Ranking antibody Fv variants against a Nitrospira McjB domain protein

The target is the microcin J25-processing protein McjB C-terminal domain-containing protein from Nitrospira.

Target sequence: MSGLVSKYVTIAQAGATILRVRWLSRRRKLPQVLAILSRAATVTVGSRTRIDDAVYYTDRWLELFPFQARGNCFPRTLALYSIARRAGYPVQFHCGVRRRGSGLDGHAWLTLNGSAFYEMNEDWKSFTVTFSYTV

Starting Fv, with its heavy chain (HC) and light chain (LC) each numbered sequentially: VH: QITLKESGPTLVKPTQTLTLTCTVSGFSRKYPRDNWIRQPPGKALEWLGVIYQSGSKFYNAAFMSRLTITKDNSKNQVVLTMNNMDPVDTATYYCARSYLSSGSGGFIYWGQGTLVTVSS VL: DIQMTQSPSSLSASVGDRVTITCKASQDIDGYLAWYQQKPGKAPKLLIYDADNRHTGVPDRFSGSGYGTDFTFTISSLQPEDIATYFCQQHDELPFTFGQGTKLEIK

Backbone model:
Amino acid sequence: MSGLVSKYVTIAQAGATILRVRWLSRRRKLPQVLAILSRAATVTVGSRTRIDDAVYYTDRWLELFPFQARGNCFPRTLALYSIARRAGYPVQFHCGVRRRGSGLDGHAWLTLNGSAFYEMNEDWKSFTVTFSYTV
Amino acid sequence: QITLKESGPTLVKPTQTLTLTCTVSGFSRKYPRDNWIRQPPGKALEWLGVIYQSGSKFYNAAFMSRLTITKDNSKNQVVLTMNNMDPVDTATYYCARSYLSSGSGGFIYWGQGTLVTVSS
Amino acid sequence: DIQMTQSPSSLSASVGDRVTITCKASQDIDGYLAWYQQKPGKAPKLLIYDADNRHTGVPDRFSGSGYGTDFTFTISSLQPEDIATYFCQQHDELPFTFGQGTKLEIK
Repeated sequence: MSGLVSKYVTIAQAGATILRVRWLSRRRKLPQVLAILSRAATVTVGSRTRIDDAVYYTDRWLELFPFQARGNCFPRTLALYSIARRAGYPVQFHCGVRRRGSGLDGHAWLTLNGSAFYEMNEDWKSFTVTFSYTV
Repeated sequence: QITLKESGPTLVKPTQTLTLTCTVSGFSRKYPRDNWIRQPPGKALEWLGVIYQSGSKFYNAAFMSRLTITKDNSKNQVVLTMNNMDPVDTATYYCARSYLSSGSGGFIYWGQGTLVTVSS
Repeated sequence: DIQMTQSPSSLSASVGDRVTITCKASQDIDGYLAWYQQKPGKAPKLLIYDADNRHTGVPDRFSGSGYGTDFTFTISSLQPEDIATYFCQQHDELPFTFGQGTKLEIK
């Protein structure tokens, strides 16, 4: 299979994953969504570069077509959860809060063996965990 | 455009600990990954490890027991620490930056390299 | 670890010649392969990524191809400034690994 065809398949799969996550988040509560996304997991850990590409294209899709879902939907983190579990990475999902002046910030992130999974910076460390999901 | 520069000792005695610092200057894109790579004289390059902006680290298993990579984001510095140096560790050490992007495995920016000699 | 085997180890060619260097991976790496140029005493310079994509600013005479385990790097018309060592690098799995290099000389 040529590298160009593989690239387009990855782009399409990232888009489809975002749509599926959006659909599930409107119909299910967060623990149920994560359970559903966990069922597609594989045992074999996939290529690091393939997951890099999938994450890259997921971020491109979200930059072009951002969406707001009702409640505390974390579309990027859920999409990455689905992608990682399908690629055999046993990531853990976390969300939490921190103080921001007089209010609170919310954030969700993934870890793999205790290390951040595709976070932009170390800011995830400043949040107090309020919910975690492990399989 | 960014610039990377390695600094540290050029001569180390066997069993000593090597500490090299890579200073990064210039404009940064999203999801930088800073790598340490070495090249023994006349031999192929060897990838040592990587540190991500998030603080996540990955090491080559061949060096994992004596290798530590850390970073100081306030100083834009990435530090390599390698314990128990041996004459076979004599090499030119490079820091190199890659990004999470299409073609994310390529090392786009390289420092000039620093030759580290390990001898009595 | 994925082993990268380059051939030839050295090559002598005339200005204007087409030069071909091959790289073989010990397992399927899809298209996740890069090519570098390294001149004596200098850091490597990225030429090709993802097997066939030229990095920004790289002259059109440099090209790459391949998929799976067998990869080819080509200089369509060798120039005097192309004297260097060329090597491949797989970027599919950690640890990233490099070919031994091909020393290119002009004769």

Every structure and outcome here comes from a computed prediction, with no assay behind it.

The first candidate carries HC Y52→Q in CDR-H2, and it ranks worse than the starting design. The replacement exchanges an aromatic ring for a flexible polar amide. Neither design settles into a reliable pose on the target, so contacts cannot explain the result. The starting design remains the incumbent, the best design so far and the one on which the next candidate is built.

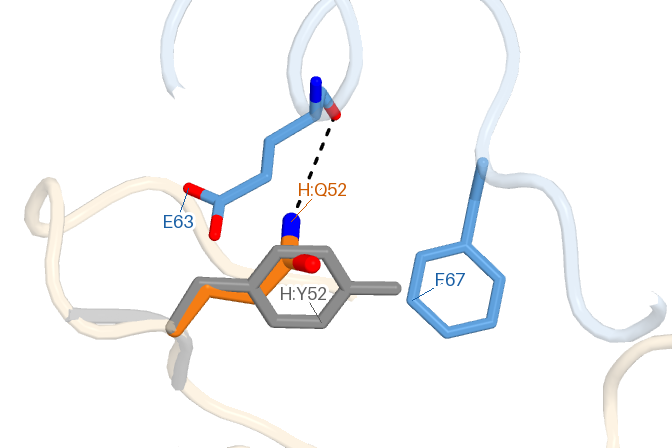
HC Y52→Q near target E63 and F67, with the old binder laid onto the new pose, the old side chain in gray, the new one in orange and target residues in blue. Throughout, dashed lines are the polar contacts of just the one model drawn; the description keeps to bonds found in a majority of the models.

The next candidate combines HC L100→D and HC S104→D in CDR-H3. Its predicted affinity is lower. The loop gains two negative charges and gives up a hydrophobic side chain, but its placement on the target is still uncertain, and the cost cannot be assigned to either replacement. Both are dropped.

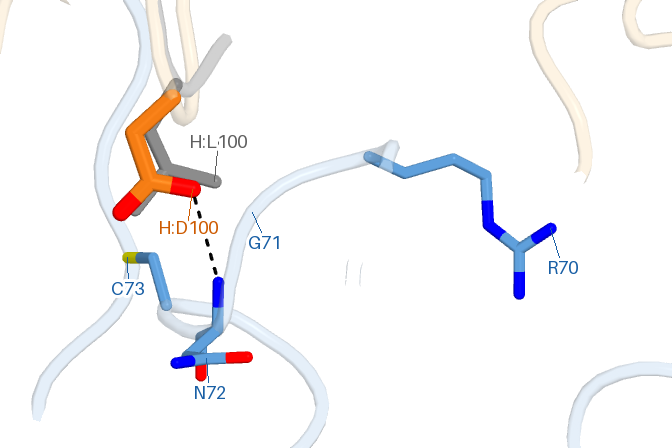
HC L100→D with target R70, G71, N72 and C73, the old binder laid onto the new pose.

HC S102→E, also in CDR-H3, is predicted to be deleterious. A small hydroxyl side chain becomes a longer, charged one, again with no trustworthy pose to interpret. Both attempts to make this loop more acidic have ranked below the incumbent, and the serine stays.

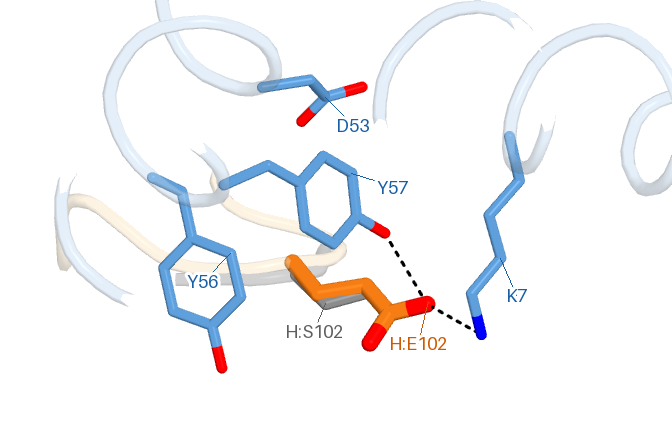
HC S102→E with target K7, D53, Y56 and Y57.

In CDR-L1, the candidate with LC Y32→A ranks worse. Alanine removes both the ring and the hydroxyl of tyrosine. The result suggests that this side chain contributes something, although the modelled complex is too uncertain to show what. The incumbent is unchanged.

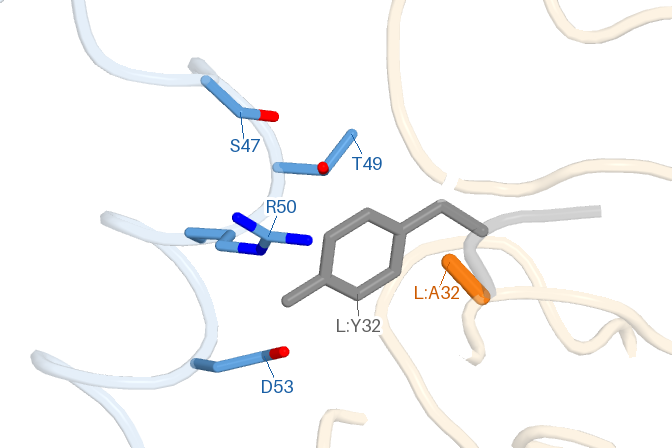
LC Y32→A with target S47, T49, R50 and D53.

HC S101→G in CDR-H3 comes together with LC D92→E in CDR-L3, and the pair ranks better. There is now a pose reliable enough to read. LC E92 forms a salt bridge with target R50 and hydrogen bonds to target S47 through both its backbone and its side chain, while HC G101 only grazes target D53 and Y56. Glutamate reaches one methylene farther than aspartate, which may bring its charge within range of the arginine, and glycine may let CDR-H3 fit more easily against the surface. Neither replacement is tested alone, so the credit belongs to the pair. Both are carried forward in the new incumbent.

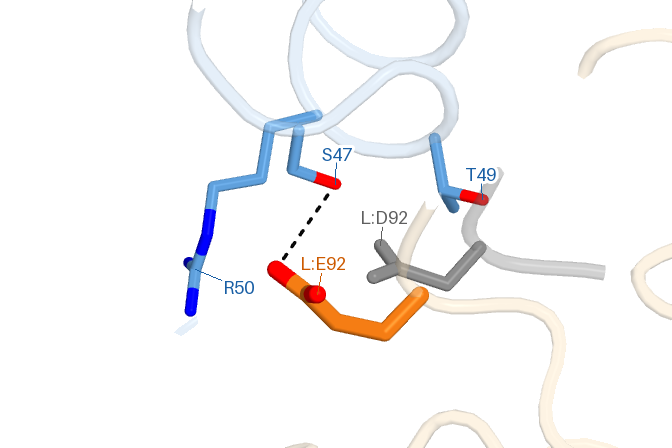
LC D92→E with target S47, T49 and R50.

With HC S102→F and LC Y32→L, predicted affinity is far lower. In the incumbent, HC S102 makes glancing contact with target Y57, and LC Y32 rests against target T49 and R50 while hydrogen bonding to target D53. The candidate no longer has a dependable pose. Leucine cannot supply that hydrogen bond, and phenylalanine may be too bulky for the space around the serine, but the two effects cannot be separated. Neither replacement is kept.

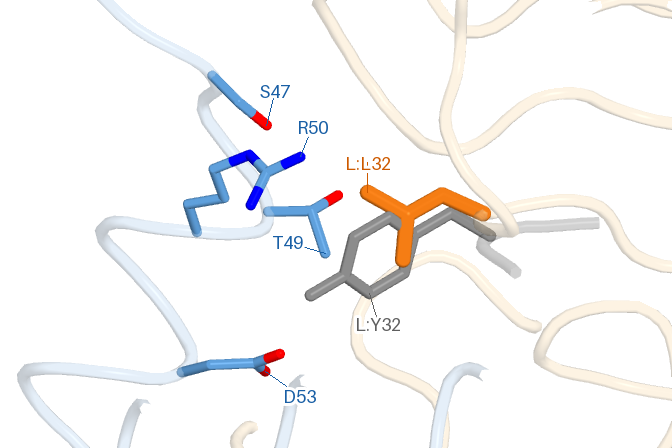
LC Y32→L with target S47, T49, R50 and D53.

HC F58→E in CDR-H2 is predicted to be beneficial. The phenylalanine lies against target R48 and L112, whereas the glutamate forms a salt bridge with target R48. Pairing with the arginine's charge appears to be worth more than covering it with a ring. The surroundings also shift: HC S104 gains a hydrogen bond to target D52, HC Y52 loses its hydrogen bond and packing with that aspartate, and HC Y31 loses its packing against target Y56. The gain may therefore reflect some reseating as well as the new charge pair. HC E58 joins the incumbent.

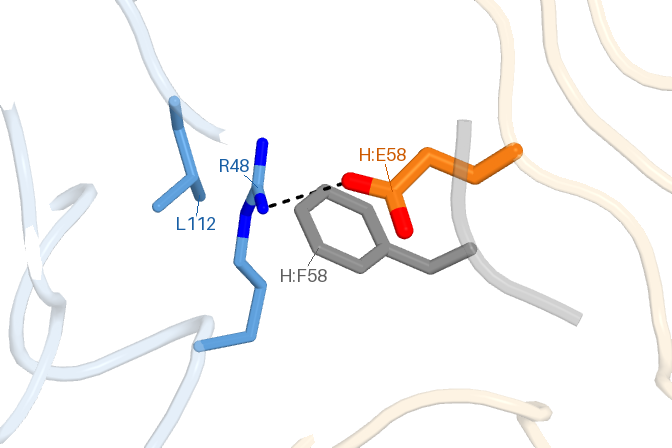
HC F58→E with target R48 and L112.

LC Y32→I, made on its own, lowers predicted affinity. Isoleucine keeps the contact with target T49 but loses the tyrosine's packing against target R50 and its hydrogen bond to target D53. A branched, purely aliphatic side chain seems a poor match for this polar patch, and the incumbent keeps its tyrosine.

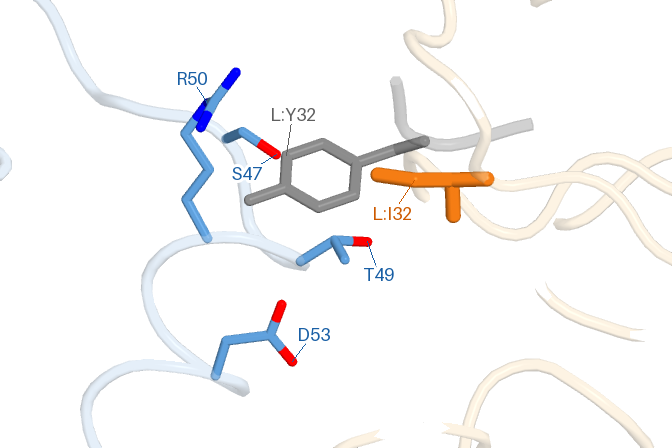
LC Y32→I with target S47, T49, R50 and D53.

A candidate pairing HC G55→H in CDR-H2 with LC D28→N in CDR-L1 ranks worse. The histidine packs against target E122, which the glycine only brushes, and LC position 28 has no persistent target contact in either form. These contacts do not account for the decline, and either replacement could be responsible. Added contact is no guarantee of a better rank, and both replacements are set aside.

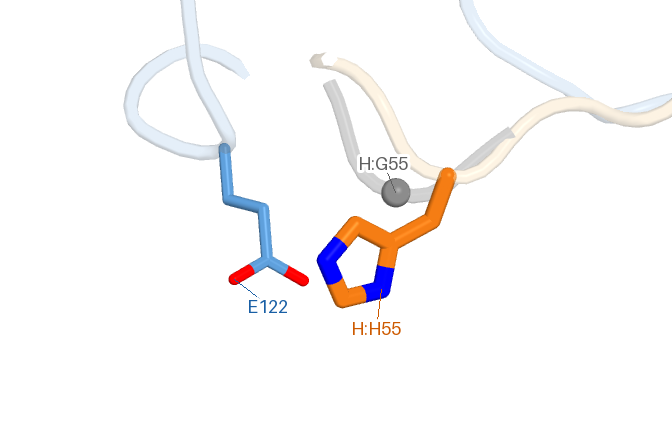
HC G55→H with target E122.

HC G105→H in CDR-H3 gives higher predicted affinity. The glycine has no lasting contact with the target, but the histidine sits against target T49 and hydrogen bonds to target D53. An imidazole ring offers both a flat packing surface and a donor for a carboxylate, which plausibly explains the fit. The hydrogen bond from HC S104 to target D52 disappears, apparently an affordable loss. This candidate becomes the incumbent.

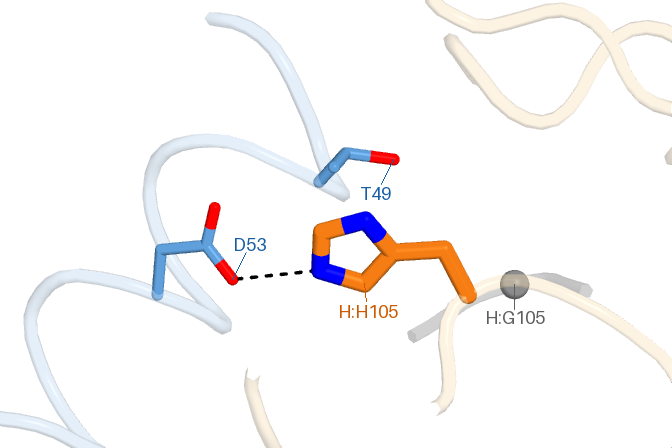
HC G105→H with target T49 and D53.

Together, HC Q53→M in CDR-H2 and LC Y32→S are predicted to be neutral. The glutamine packs against target M120 and hydrogen bonds to its backbone, while the methionine only skims target M120, N121 and E122. At LC position 32, packing against target S47 and T49 gives way to a hydrogen bond from serine to that threonine. Elsewhere, HC L100 gains contact with target V55 and LC L94 with target R48, but HC E58 loses its salt bridge. Gains and losses may cancel, so neither replacement can be called neutral by itself. The incumbent stands.

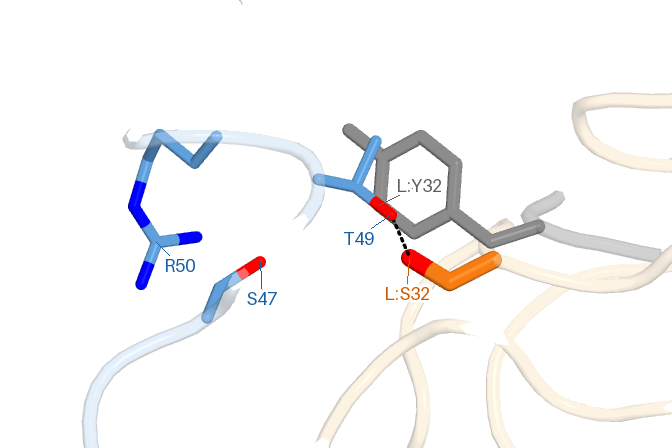
LC Y32→S with target S47, T49 and R50.

HC S102→G leaves the rank about the same. The serine lies against target Y56 and Y57, whereas the glycine makes a backbone hydrogen bond to target D53, and HC L100 picks up packing against target Y56. The loop seems able to compensate for the missing side chain. With no clear advantage to the change, the serine is retained.

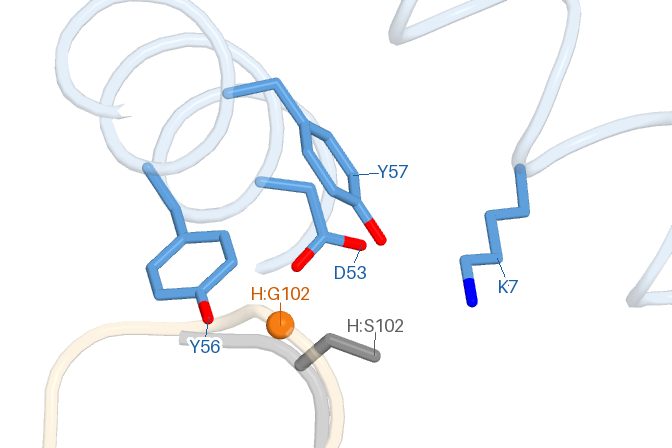
HC S102→G with target K7, D53, Y56 and Y57.

The candidate with HC G55→L and LC Y32→H ranks better. Leucine packs against target E122, where glycine has only faint contact with target E122 and K125. Histidine keeps the tyrosine's contact with target T49 and gives up the one with target S47. Beyond these sites, HC Q53 gains packing against target N121 and LC L94 against target R48. HC R33 also comes close to target R48, a potentially repulsive pairing of positive charges that the design tolerates. This comparison does not divide the credit, and both replacements enter the incumbent.

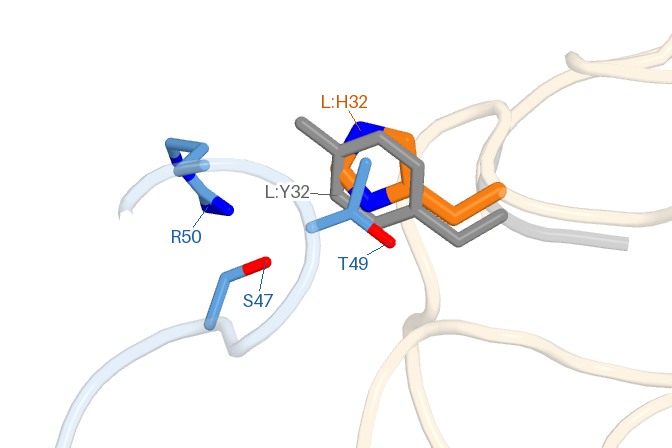
LC Y32→H with target S47, T49 and R50.

LC H32→Y restores the tyrosine while keeping HC L55, and it is predicted to be deleterious. Tyrosine again touches target S47 as well as T49, but LC L94 and LC F96 both lose their packing against target R48. This isolates a preference for histidine over tyrosine in this background. One inference is that the smaller polar ring lets CDR-L3 settle against the arginine. The incumbent keeps LC H32.

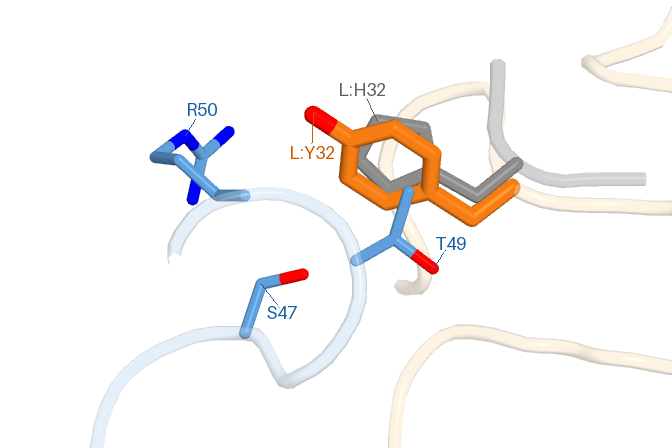
LC H32→Y with target S47, T49 and R50.

The best design overall carries HC G55→L, HC F58→E, HC S101→G, HC G105→H, LC Y32→H and LC D92→E. It ranks far better than the start, and its interface is predicted with moderate confidence.

Final sequence: VH: QITLKESGPTLVKPTQTLTLTCTVSGFSRKYPRDNWIRQPPGKALEWLGVIYQSLSKEYNAAFMSRLTITKDNSKNQVVLTMNNMDPVDTATYYCARSYLGSGSHGFIYWGQGTLVTVSS VL: DIQMTQSPSSLSASVGDRVTITCKASQDIDGHLAWYQQKPGKAPKLLIYDADNRHTGVPDRFSGSGYGTDFTFTISSLQPEDIATYFCQQHEELPFTFGQGTKLEIK

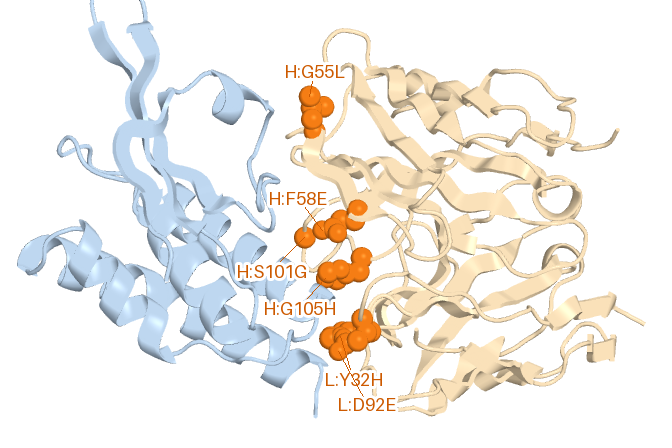
The whole final complex, with the target in pale blue, the binder in pale orange and the side chains that differ from the start as orange spheres.

The predictions favor a binder that meets the polar stretch from target S47 to D53 with compact rings and complementary charges. Histidines at HC 105, LC 32 and LC 91 gather around target T49, and HC H105 also hydrogen bonds to target D53. LC L94 and LC F96 provide hydrophobic packing against target R48, which also hydrogen bonds with HC Y52. Salt bridges join LC D30 to target R50 and HC R33 to target D52. Glutamate is favored at HC 58, and at LC 92 when accompanied by glycine at HC 101. The salt bridges these glutamates first make are not among the final contacts, however, and LC E92 ends up engaging target S47 and the backbone of target R48.

A second patch, from target S115 to W124, is met mainly by CDR-H2. The favored design has polar side chains at HC Q53, S54 and S56, and a leucine at HC 55 whose separate contribution is not established. Framework residue HC N73 hydrogen bonds to target E122, and HC Y31 covers target M120. In CDR-H3, hydrophobic HC L100 spans target D52 and Y118, while HC 102 does about equally well with serine, which lies against target Y56 and Y57, or with glycine.

The predictions disfavor the acidic replacements tried in CDR-H3, glutamine at HC 52, and alanine or isoleucine at LC 32. They also disfavor HC H55 combined with LC N28 and, most strongly, HC F102 combined with LC L32. On this evidence they favor keeping HC 101 and 102 small, placing a compact polar ring at LC 32 and HC 105, and preserving the packing of CDR-L3 against target R48.